User: The target is RecQ-mediated genome instability protein 2 from Araneoidea.

Target sequence: MSLCEKPARKLFINQCTKLVSEGLTANKHRSWTFLHKSQKYPAELIWIQGNIVNVSESQNSFMINDGTGIAVIASANKAPGYGAWITNGQYIMVIGEVLTTESSIEVRALKLTKLSDLNAESLWKLEVKDFWNFLEES

Starting binder: MELSEERLIKLARKVAKKKGFKPFNKDSSLIFAIGKNGVRVYYIEGDKQKEAYIRAKGLSEEQLVEAIEEAFEEIKKQ

Backbone model:
Amino acid sequence: MSLCEKPARKLFINQCTKLVSEGLTANKHRSWTFLHKSQKYPAELIWIQGNIVNVSESQNSFMINDGTGIAVIASANKAPGYGAWITNGQYIMVIGEVLTTESSIEVRALKLTKLSDLNAESLWKLEVKDFWNFLEES
Amino acid sequence: MELSEERLIKLARKVAKKKGFKPFNKDSSLIFAIGKNGVRVYYIEGDKQKEAYIRAKGLSEEQLVEAIEEAFEEIKKQ
Repeated sequence: MSLCEKPARKLFINQCTKLVSEGLTANKHRSWTFLHKSQKYPAELIWIQGNIVNVSESQNSFMINDGTGIAVIASANKAPGYGAWITNGQYIMVIGEVLTTESSIEVRALKLTKLSDLNAESLWKLEVKDFWNFLEES
Repeated sequence: MELSEERLIKLARKVAKKKGFKPFNKDSSLIFAIGKNGVRVYYIEGDKQKEAYIRAKGLSEEQLVEAIEEAFEEIKKQ
């Protein structure tokens, strides 16, 4: 199953610091897991949202802030959804692959979505919590 | 029968393709969250996000395919 077909995990950026690298796969991708209530969940594909706070001069990368932390979004210009709308202050969804968590949270963009609904930011906190409640529900 | 995450996603993607949903890495994507009792499907197209829930626990494979089809029909109505 390709990376883009794997389940995505809704996370706050500060939760990404808790991801554990399980080493490299045969395809040289890092295998990441998230520990939630003593259970390991694959988190090779993550779903994060935040406000754009810094766009590089090349426009190949930018940072987002979700109120819990800042993540660097790499290879943005190669991801579906990339466009001129990527500007400071815009609220966005990022689906991506975690590259590193050591000095900063860095995510390779696989899909970028402009979020125009004024309620999207306020709802995200509830959506992340609901997502994890759904996964742990028996 | 407990459903493996991989098996359930493969079934759901097969049904989605049959119903004309676009694959990931174009203007749309299907994203799945696998719980113990079922699956949430998120469909993202442009700047719109749609979702549906598939109750999978206790279903035969045939019943599961029918539930997946209903979920995608519900997404189309959104």

All structures and binding outcomes here are computed predictions, not experimental measurements.

What happens with F24L and S29E in the binder?

Expert: Predicted affinity is lower, so the starting binder remains the current lead. Its loop residue F24 rests against target C4, I95, L110 and K111, whereas leucine only grazes C4. Position 29, on the first strand, meets target K111 either way. Lost ring packing may contribute, but the two mutations are not separated.

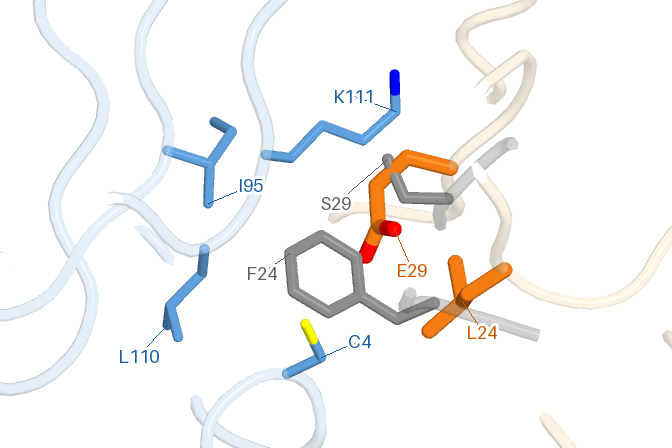
F24L and S29E near target C4, I95, L110 and K111, with old side chains gray, new ones orange and target residues blue. In every panel, a dashed line is a polar contact in that particular model; the text follows the consensus of the predictions, so the two can differ.

User: What about N37R with D47E?

Expert: This candidate has higher predicted affinity and becomes the current lead. Both mutations sit in loops. R37 keeps asparagine's hydrogen bond to the target's S138 backbone. The longer E47 retains a hydrogen bond to target S116, adds one to its backbone and lies against K114. The pair alone cannot show which mutation matters.

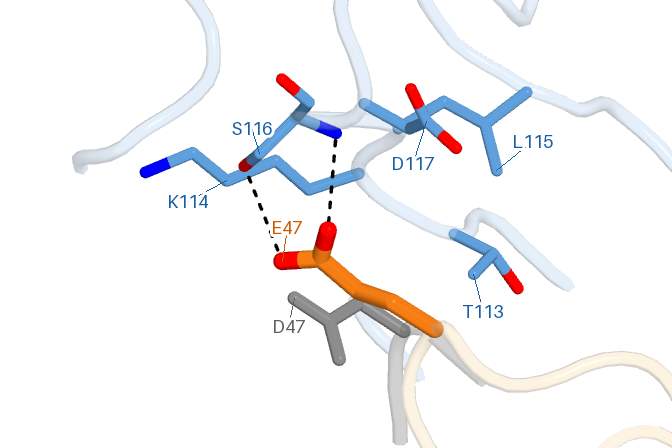
D47E beside target T113 through D117.

User: And F24V?

Expert: Predicted affinity is lower, and F24 stays. Valine keeps contact with target K111 but loses C4 and L110, and binder K26 leaves target P80. Valine may be too small here.

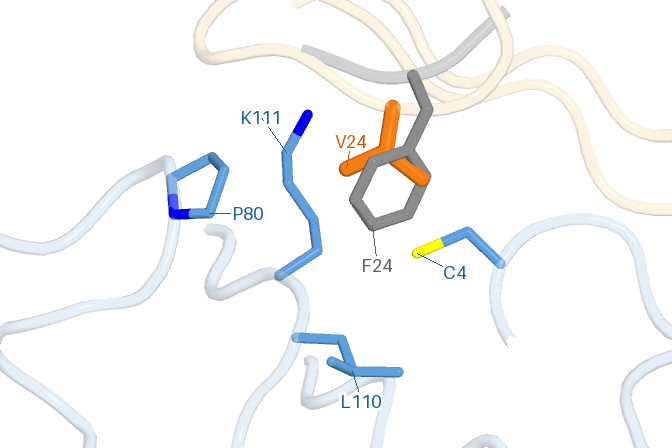
F24V with target C4, P80, L110 and K111.

User: How do I34M and E47M fare together?

Expert: They give much lower predicted affinity and are dropped. Methionine at 47 still touches target S116 but loses both hydrogen bonds and the K114 contact. On the first strand, position 34 goes from skimming target F134 and L135 to meeting P7, while binder A33 loses F134. Either mutation could be responsible.

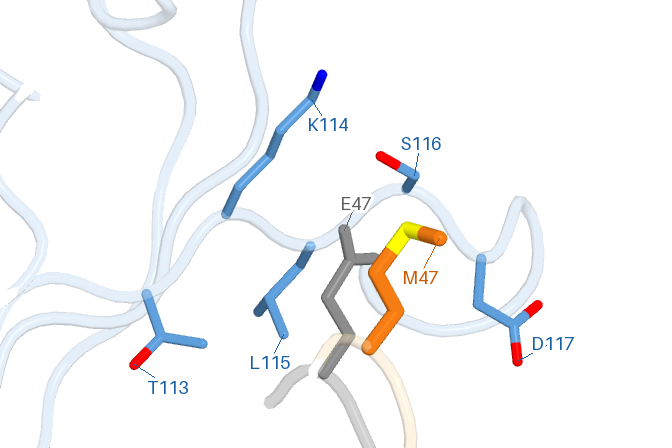
E47M beside target T113 through D117.

User: What does F24I do?

Expert: Predicted affinity is higher, making this the current lead. Isoleucine keeps target K111 and gives up C4 and L110, while binder K36 gains target E136. Valine has the same local contact, so the contacts do not explain their opposite outcomes.

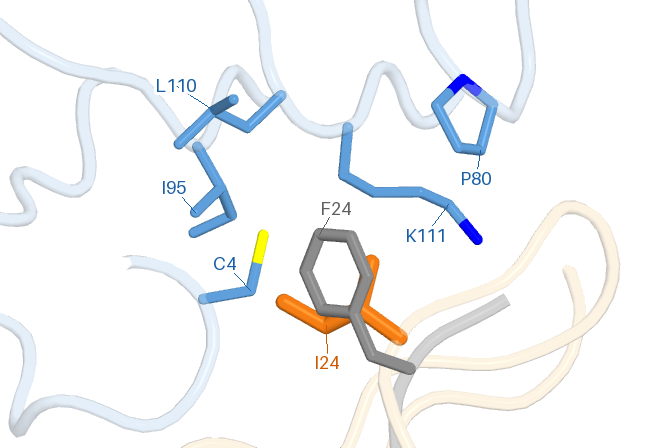
F24I with target C4, P80, I95, L110 and K111.

User: How about I9Y?

Expert: The candidate is set aside with lower predicted affinity. On the first helix, I9 lies against target M1 and P7. Tyrosine adds target K6 and a hydrogen bond to the target's E5 backbone. However, binder R13 loses its bond to that backbone, and binder F32 loses its backbone pairing with target A8. Fitting the ring may cost more than it gains.

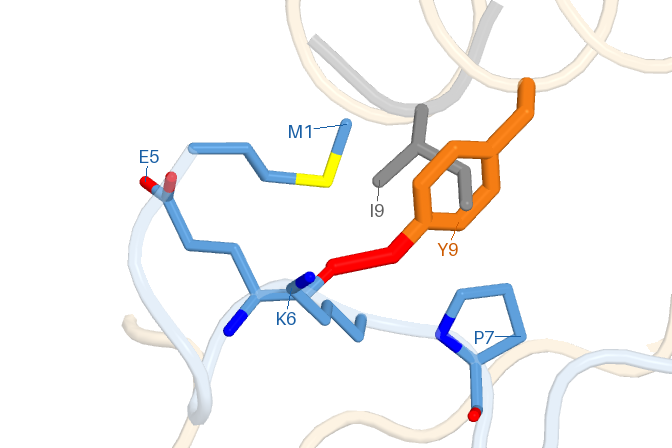
I9Y among target M1, E5, K6 and P7.

User: And A33V?

Expert: Predicted affinity is higher, and V33 joins the current lead. Alanine on this strand touches target F131, while valine reaches F134 too, plausibly filling space against the two aromatic rings. Binder K36 also gains a backbone hydrogen bond with F134, and binder E5 forms a salt bridge with target R9.

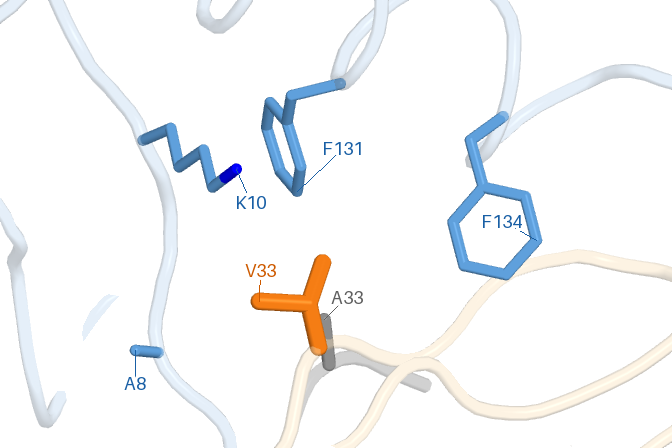
A33V with target A8, K10, F131 and F134.

User: What comes of R13Y?

Expert: Predicted affinity is about the same, so the current lead stands. Both residues lie against target E5 from the first helix, and the hydrogen bond moves from the target's E5 backbone to that of C4.

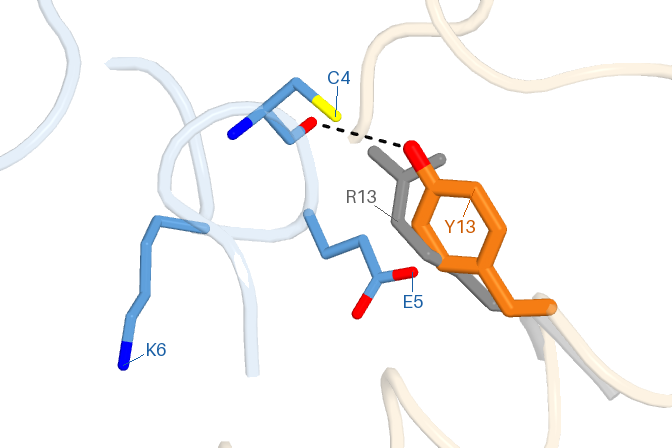
R13Y beside target C4, E5 and K6.

User: And R13F?

Expert: Again predicted affinity is essentially unchanged, and R13 stays. Phenylalanine touches target E5 without any hydrogen bond, suggesting that arginine's bond is dispensable.

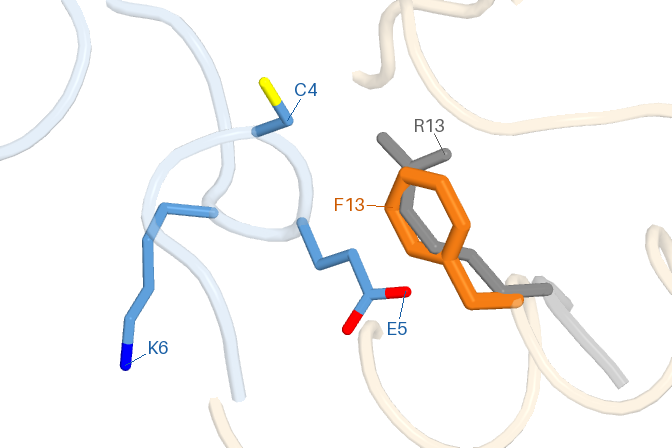
R13F beside target C4, E5 and K6.

User: What about combining E5Q, N25L, G35A and I44V?

Expert: Predicted affinity is far lower, and none is kept. In the first helix, Q5 lacks the charge for the salt bridge to target R9. Loop residue 25 loses its backbone hydrogen bond to target K111, and the shorter V44, on the second strand, scarcely reaches target M93. Loop position 35 has little contact either way. The blame cannot be assigned to one mutation.

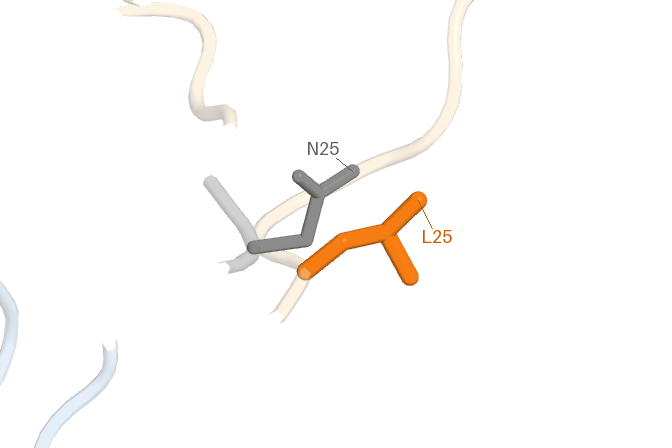
N25L, with no target residue close enough to draw.

User: What if R37N restores the asparagine?

Expert: Predicted affinity holds about level, and the current lead keeps R37. Both residues touch target S138. This hints that D47E drives the earlier paired gain, though the surrounding sequence now differs.

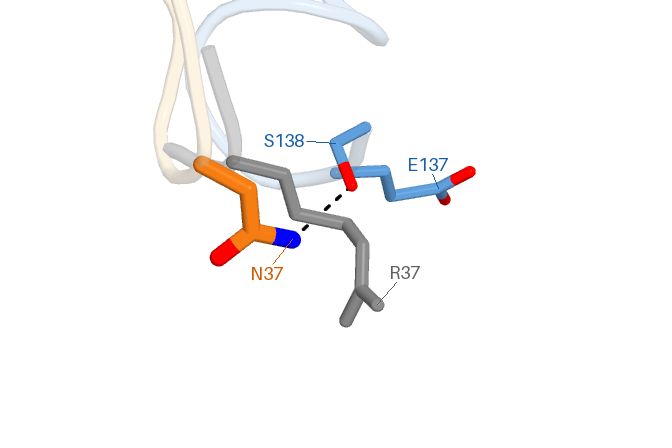
R37N near target E137 and S138.

User: How does I9R with N25V do?

Expert: It has much lower predicted affinity and is discarded. The binder shifts on the target. Arginine leaves target M1 and P7 for C4 and E5, hydrogen bonding to the C4 backbone, while V25 loses the backbone bond to target K111. Both candidates with a hydrophobic residue at 25 lose that bond, but neither isolates its effect.

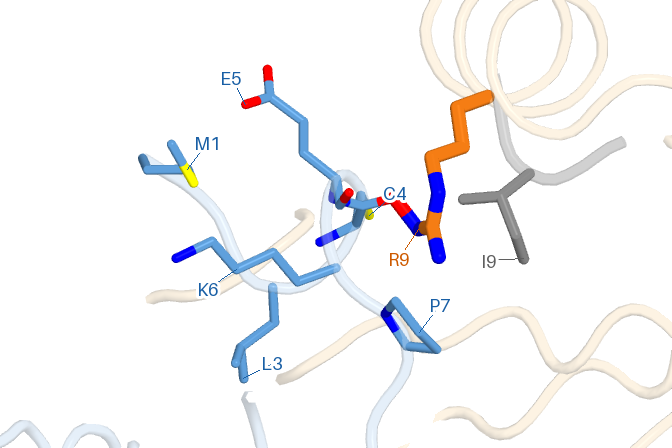
I9R with target M1 and L3 through P7.

User: And E47K?

Expert: There is little change in predicted affinity, so E47 stays. Lysine gives up glutamate's contacts with target K114, L115 and S116, including both hydrogen bonds. Those contacts therefore seem optional, leaving the D47E result unexplained and casting suspicion on I34M in the methionine pair.

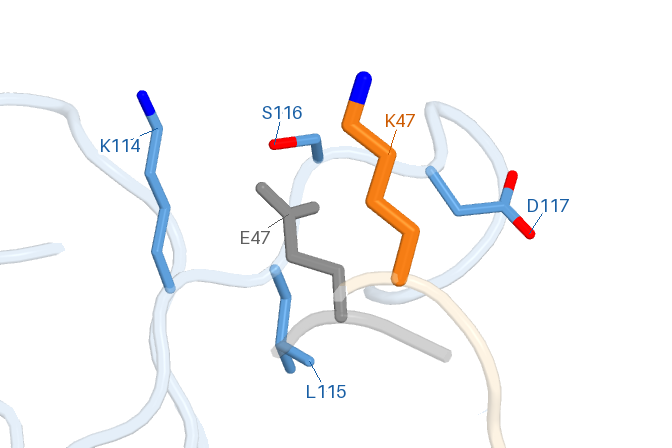
E47K beside target K114 through D117.

User: What happens with R13F, N25D, Q49R and I54V?

Expert: Predicted affinity is higher, and all four enter the current lead. On the third strand, Q49 only brushes target W47, whereas R49 lies against it and forms a salt bridge with target E127, despite the target's positive K10 nearby. F13 keeps touching target E5 without the hydrogen bond, D25 preserves the backbone bond to target K111, and position 54 has no lasting contact before or after. Q49R is a plausible contributor, but it is not isolated.

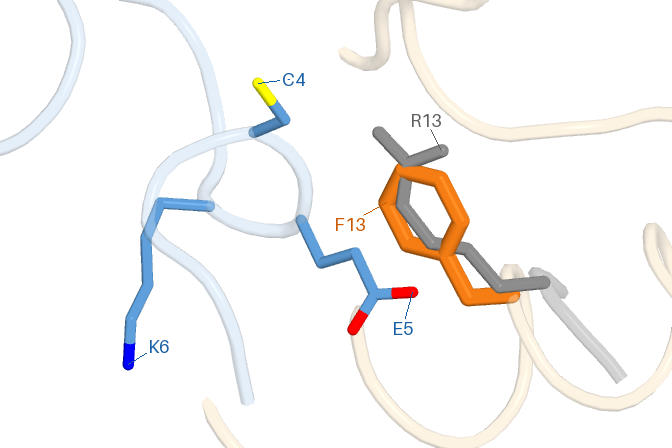
R13F with target C4, E5 and K6.

User: What does I9Y do in this background?

Expert: Predicted affinity is lower here too, so I9 remains. Tyrosine keeps target K6 and P7 and hydrogen bonds to K6, but loses M1. The two results suggest that a compact hydrophobic side chain fits better.

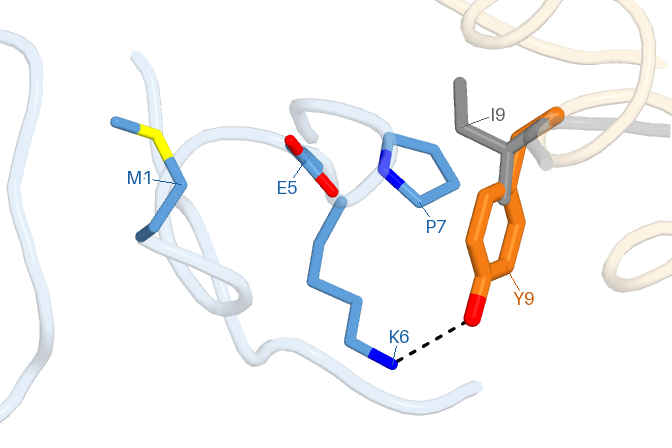
I9Y with target M1, E5, K6 and P7.

User: How about E5Q, K10R, D27Q and I31F?

Expert: This candidate's predicted affinity is lower, leaving the current lead in place. In the binder's first helix, Q5 loses target P7 and the R9 salt bridge, and R10 loses target M1. On the first strand, F31 keeps target I95 but trades W47 for M93 and K111. Loop position 27 stays at the fringe of target K111. Their individual effects are unresolved.

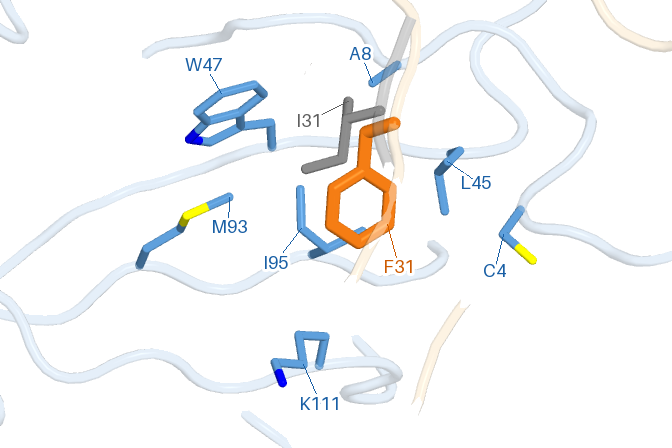
I31F among target residues including W47, M93, I95 and K111.

User: Which design is best overall, and what does this target want?

Expert: The best carries R13F, F24I, N25D, A33V, N37R, D47E, Q49R and I54V. Its predicted affinity is far higher than the starting binder's, and its interface is modelled with confidence.

Final sequence: MELSEERLIKLAFKVAKKKGFKPIDKDSSLIFVIGKRGVRVYYIEGEKRKEAYVRAKGLSEEQLVEAIEEAFEEIKKQ

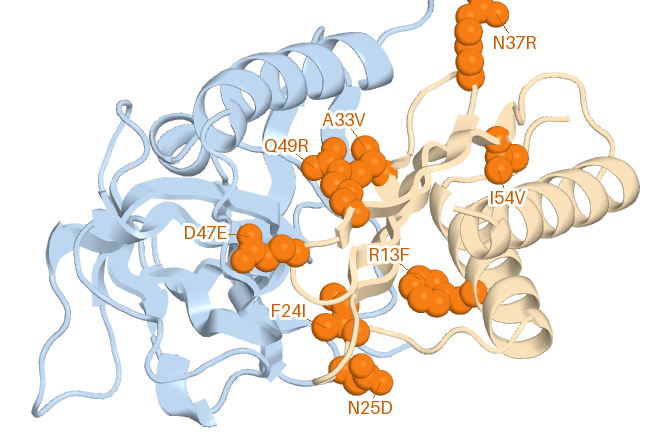
The final complex, with the target pale blue, the binder pale orange and side chains that differ from the start as orange spheres.

The predictions favor branched hydrophobic side chains at three binder positions, each supported by single mutations: I9 against target M1, K6 and P7; I24 against target C4, I95 and K111 in the final model; and V33 against target F131 and F134.

With less direct support, they favor keeping binder I31 and Y42 on target W47, binder I44 on target M93, and the backbone bonds from binder D25 and F32 to target K111 and A8. Complementary charges surround this packing, with binder E5, R40 and R49 pairing with target R9, D130 and E127, respectively. Binder positions 13, 37 and 47 tolerate some variety.

The predictions disfavor tyrosine at binder position 9 and valine at 24. E5Q, I9R, F24L, I31F, I34M and hydrophobic residues at 25 also merit caution, though each appears only alongside other mutations.